# A nanobody against the tRNA-binding domain of methionine–tRNA ligase

The surface this nanobody (VHH) covers is built from largely hydrophobic β-strand residues and from loops that mix glycines with charged, polar and nonpolar side chains. It belongs to the tRNA-binding domain of methionine–tRNA ligase from Methanothrix thermoacetophila. Every structure and every change in binding described here is predicted by computation, not measured.

Target sequence: QFKALDLRVGTVLEAERIKGSDKLLRLIVDIGEKRQIVAGIAKMYKPEELVGRQVVVVANLEPVKIFGVESRGMLLAADINGDAVLLKPDKEVPAGCGIR

Starting binder: EVQLVESGGGLVQPGGSLRLSCAASGFNFDDYEMSWVRQAPGKGLEWVAVIGAKGGIADYVDSVKGRFTISRDNAKKSLYLQMNSLRAEDTAVYYCARLDYTFFFPGLHAIDVRGQGTLVTVSS

Modelled complex:
Amino acid sequence: QFKALDLRVGTVLEAERIKGSDKLLRLIVDIGEKRQIVAGIAKMYKPEELVGRQVVVVANLEPVKIFGVESRGMLLAADINGDAVLLKPDKEVPAGCGIR
Amino acid sequence: EVQLVESGGGLVQPGGSLRLSCAASGFNFDDYEMSWVRQAPGKGLEWVAVIGAKGGIADYVDSVKGRFTISRDNAKKSLYLQMNSLRAEDTAVYYCARLDYTFFFPGLHAIDVRGQGTLVTVSS
């Protein structure tokens, strides 16, 4: 089951709030290619602190559109009592690295 | 107990209108983005519309844009779908859905709780 997931390290290139949503951010993430990702992490993260940060991306999900914005991936996070804390590599690695 | 109860479905002619309602209880309604989804006979669930928790943003599947309007009344803990210019392909069971985007991929995977549904039949 784990091998069915395409997990990649991504570097956040752009982040912004989705107008009218308290929870959603639109991200552009470099995973070896640019990916637009919508993630419900705005309560824990401001857009400006995300740019340049590495994250873990599930890259092989079917695209979905929400509020006119397409999402082509999902970020992994630790769950702390309903608050999401993003996962990242311990050391900086090239964007697009696979995860095993 | 979290509950979502849909109402307002029925039989309507093509070109007609219906207004669906959803009564929410057992949770803080105005903290959640809400959605209408539908399931046509013999088909999977389709996302129809979504509205932000405070009601400031809404979006629709292309096939219903300009015909359907999602709205909410947070004081009454109610979600609505005004359906105009109905077509035969709108025939489906319509479900009110609570969304949780914190840990879930947006879209159908984000449905945390849904109701039992209300049937809309558009007769040709």

Residues are numbered sequentially along each chain, not by an antibody scheme. Each design is made from, and compared with, the best so far, called the reference. The first reference is the starting binder, which cannot be placed reliably on the target.

## The three CDR loops

The first design carries A53→S in the binder's CDR2, where the alanine's contacts are unknown. Following this mutation, predicted binding is essentially unaltered. The placement stays uncertain, and the serine is not kept.

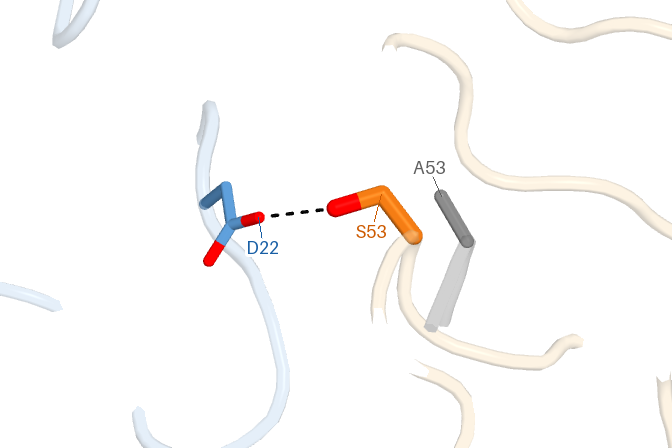
A53→S is shown with target D22, with the old side chain in gray, the new one in orange and target residues in blue. Here and below, any dashes link polar atoms that lie close in one sampled model; the text follows the consensus of the predictions, so the two can differ.

E33→K reverses a charge in CDR1. The binder with this mutation is predicted to underperform the reference. The target may disfavor a positive charge here, but no trustworthy pose supports that inference.

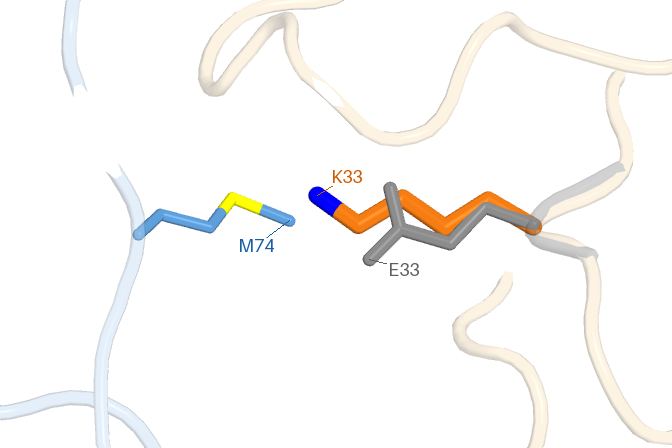
E33→K is shown with target M74, with the old binder laid onto the new pose.

Y101→H puts a smaller, more polar ring in CDR3. The prediction classifies it as affinity-reducing. Neither residue has assignable contacts, so lost nonpolar surface is only a possible cause.

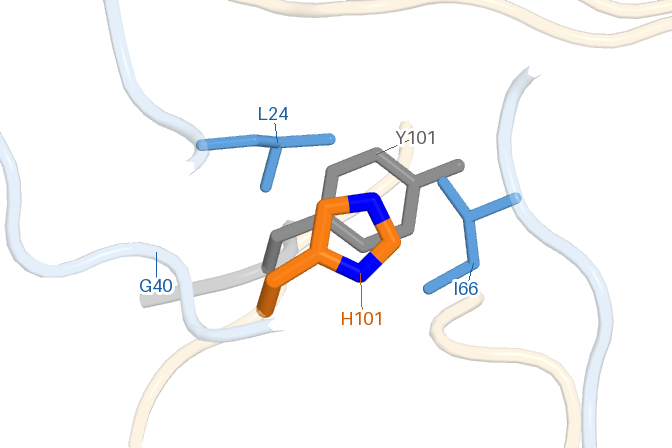
Y101→H is shown with target L24, G40 and I66.

Consider I57→Y, which exchanges a branched aliphatic side chain in CDR2 for an aromatic one. Relative to the reference, computed affinity is lowered. The complex is too uncertain to say why.

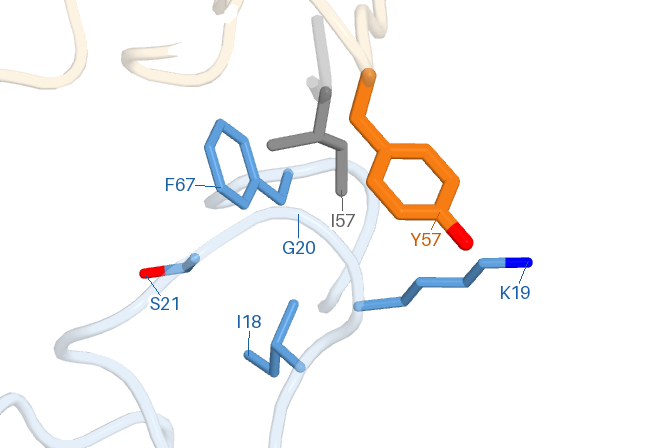
I57→Y is shown with target I18, K19, G20, S21 and F67.

Y101→R/F103→K replaces two CDR3 aromatics with positive charges. Following these mutations, predicted binding is reduced. There is still no dependable pose, and the effects of the two cannot be separated.

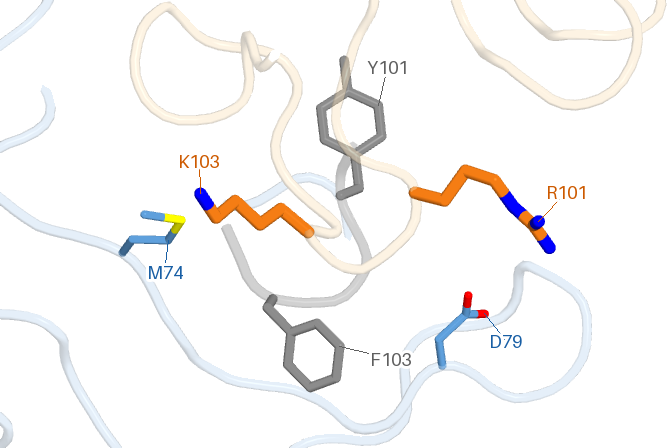
Y101→R/F103→K is shown with target M74 and D79, with the old binder laid onto the new pose.

## CDR3 and the target's nonpolar surface

Y101→L trades the tyrosine, whose partners are unknown, for an aliphatic side chain. This binder is predicted to outbind the reference and takes its place. A defined pose now appears, with binder L101 against target K23, L24 and I66. Leucine plausibly suits these nonpolar neighbours, which include the hydrocarbon stem of the lysine.

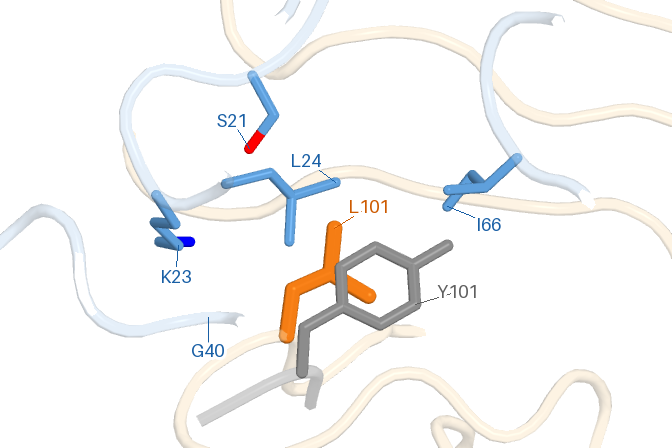
Y101→L is shown with target S21, K23, L24, G40 and I66.

F105→S removes a CDR3 ring that has no consistent contact with the target. Its computed classification is affinity-neutral. The serine only grazes target M74, which suggests that the ring contributes little.

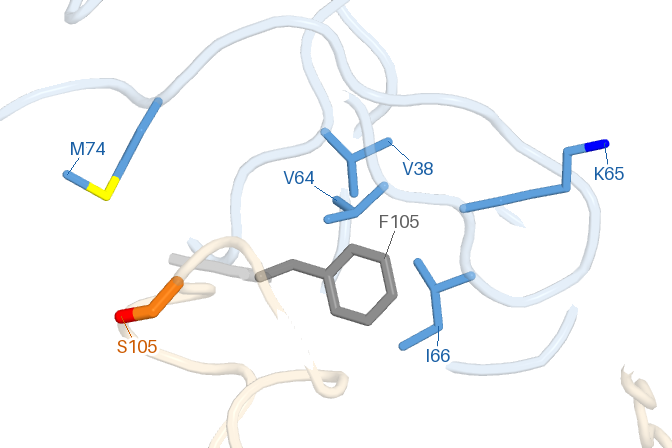
F105→S is shown with target V38, V64, K65, I66 and M74.

Consider L101→A, which shortens the side chain resting on target K23, L24 and I66. Predicted affinity is sharply lowered, and the binder loses its defined placement. A methyl group is probably too small to reach across this patch.

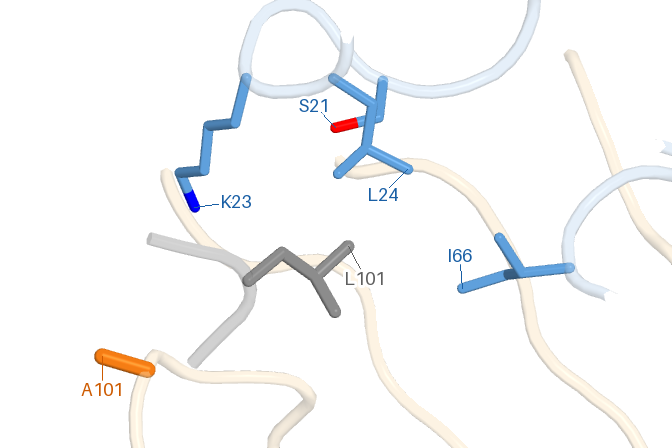
L101→A is shown with target S21, K23, L24 and I66, with the variant laid onto the earlier design's pose.

F105→L makes the unengaged phenylalanine aliphatic. Following this mutation, modelled binding is about the same. Like serine, leucine merely brushes target M74, apparently too lightly to matter.

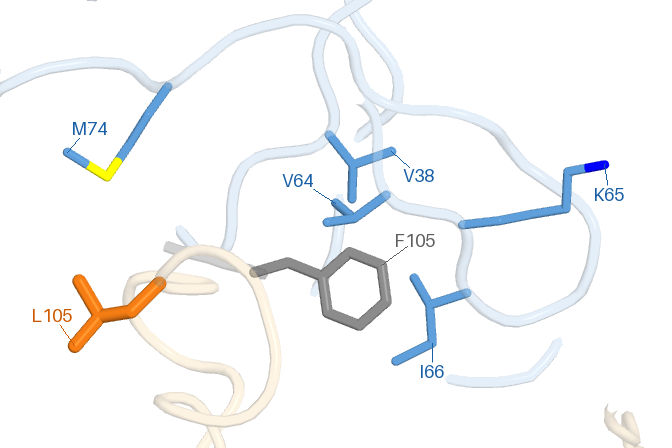
F105→L is shown with target V38, V64, K65, I66 and M74.

F105→W enlarges the same ring. The binder with tryptophan is predicted to match the reference. The indole does lie against target M74, a reminder that an added contact need not bring a net gain.

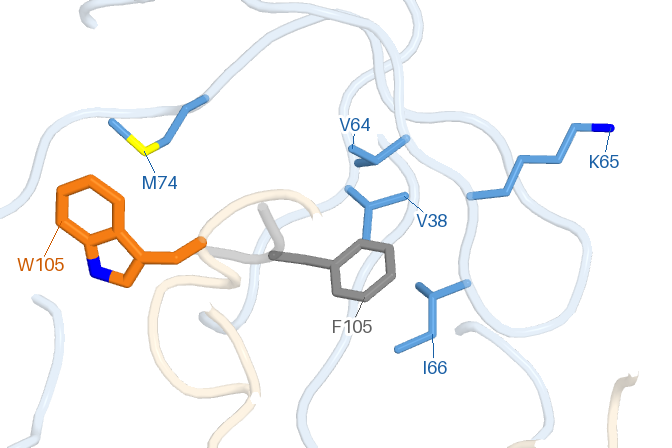
F105→W is shown with target V38, V64, K65, I66 and M74.

F105→P replaces that phenylalanine with a residue that constrains the backbone. The prediction classifies it as affinity-enhancing, and P105 joins L101 in the reference.

The proline sits against target M74, and the pose shifts. Binder K54 now meets target D22, binder P106 meets target I66, and binder L101 forms a backbone-to-backbone hydrogen bond with target G40. Meanwhile, binder E33 gives up its hydrogen bond to target S21 and its packing against S21 and F67. Since tryptophan also reaches M74 without benefit, proline's advantage probably comes from shaping the loop.

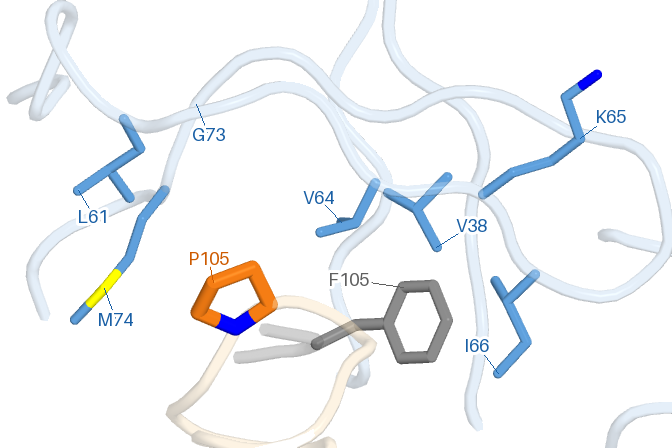
F105→P is shown with target V38, L61, V64, K65, I66, G73 and M74.

## Contacts with the target's loops

Consider A53→S in this new background, where the alanine has no lasting target contact. Predicted affinity is neither appreciably raised nor lowered. The serine just reaches target D22, so the position seems peripheral, and alanine stays.

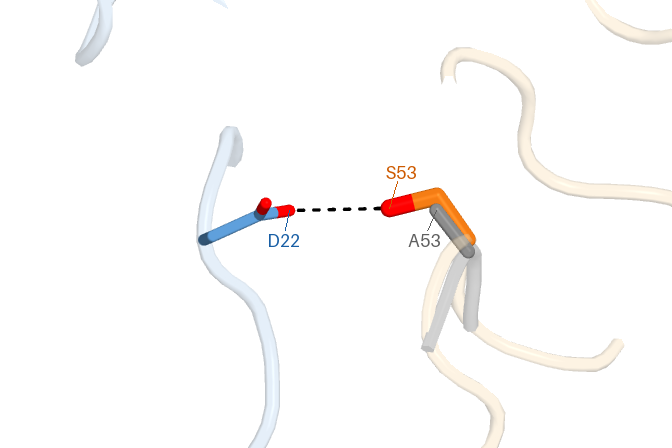
A53→S is shown with target D22.

T102→Y enlarges a CDR3 residue that lightly touches target K23, G40, I41, G82 and A84. Following this mutation, predicted binding is greatly reduced, and no reliable pose remains. The space around the threonine is probably too tight for an aromatic ring.

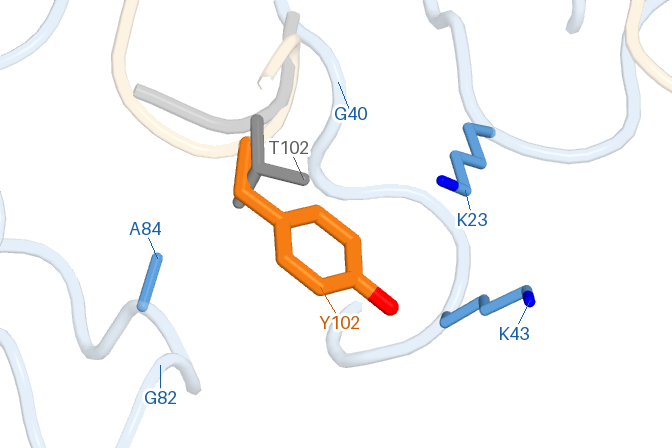
T102→Y is shown with target K23, G40, K43, G82 and A84.

I57→L/T102→S trims that threonine and reshapes the isoleucine lying on target G20 and F67. This binder is expected to underperform the reference. L57 keeps the same partners and S102 hydrogen-bonds to the backbone of target G40, but binder K54 loses contact with target D22. Both mutations remove β-branching, which may loosen the fit, though neither can be blamed alone.

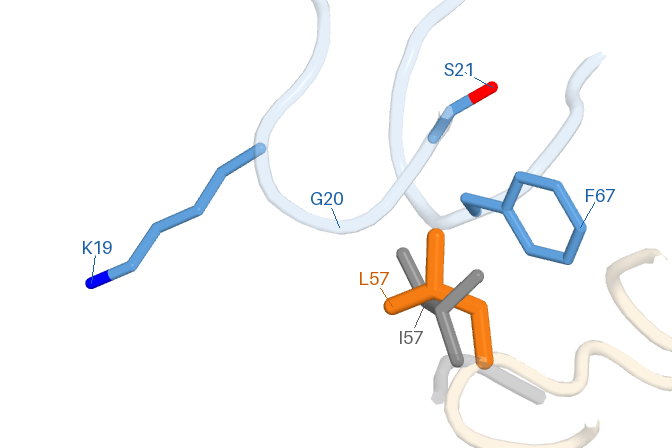
I57→L is shown with target K19, G20, S21 and F67.

V50→I/K54→N alters two CDR2 residues: the valine contacts target I66 and F67, and the lysine contacts target D22. The pair is computed to be affinity-neutral and is not carried forward. I50 keeps the valine's partners, while N54 only skims target G20 and D22. Both positions may be tolerant, or the effects may cancel.

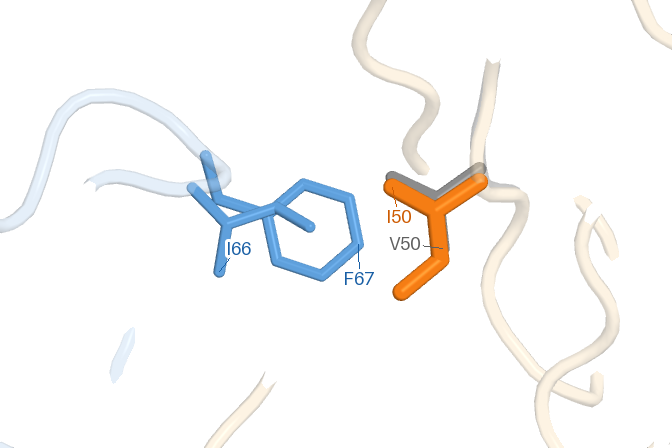
V50→I is shown with target I66 and F67.

Consider E33→D/L101→Y. In the reference, binder E33 forms a salt bridge with target K23, while binder L101 rests on target L24 and makes its backbone hydrogen bond with G40. Predicted affinity is greatly raised, and both mutations are kept.

D33 hydrogen-bonds to target S21, despite lying near the like charge of target D22, and Y101 spreads over target K23, L24 and I66. Binder I57 gains contact with target K19 and binder P106 with target V38, while binder K54 leaves D22. Tyrosine at 101 ranks below leucine in the starting background, so its value may depend on the shorter acid at 33, the proline at 105, or both. No design isolates either mutation in this background, so the gain belongs to the pair.

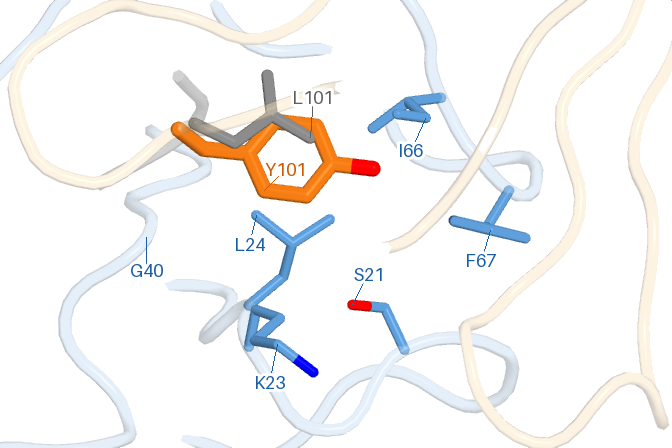
L101→Y is shown with target S21, K23, L24, G40, I66 and F67.

## The whole interface

The best design of the series is: EVQLVESGGGLVQPGGSLRLSCAASGFNFDDYDMSWVRQAPGKGLEWVAVIGAKGGIADYVDSVKGRFTISRDNAKKSLYLQMNSLRAEDTAVYYCARLDYTFFPPGLHAIDVRGQGTLVTVSS

It differs from the start only by E33→D/F105→P, since position 101 returns to tyrosine. It is predicted to bind far better than the start, and its interface is modelled with confidence.

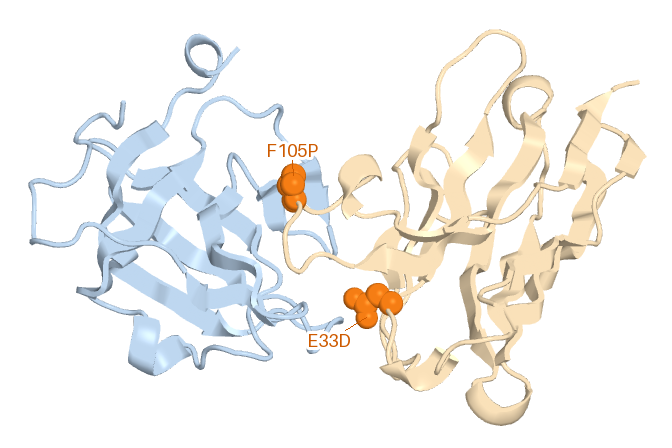
The whole final complex is shown with the target in pale blue, the binder in pale orange and the side chains that differ from the start as orange spheres.

The predictions favor a binder whose CDR3 covers the target's nonpolar surface. Position 101 needs a bulky, largely nonpolar side chain against target K23, L24 and I66, with leucine or tyrosine suiting different backgrounds. Proline is preferred at 105, against target L61 and M74, and a compact threonine suits 102, beside target A84. Binder P106 covers target V38, V64 and I66, and binder F103 covers target A77, D79, G82 and A84, though neither is tested alone.

CDR2 adds aliphatic packing around target F67 through V50 and I57, while binder D59 hydrogen-bonds to the backbone of target F67 and G68. In CDR1, D31 makes a backbone hydrogen bond to target K23, and aspartate at 33, bonded to target S21, is favored in combination with Y101.

The predictions argue against alanine or histidine at binder position 101, positive charges at 101 and 103 together, lysine at 33, tyrosine at 57 or 102, and the joint loss of β-branching at 57 and 102. They favor side chains that fit the available space, carried on a loop shaped to present them.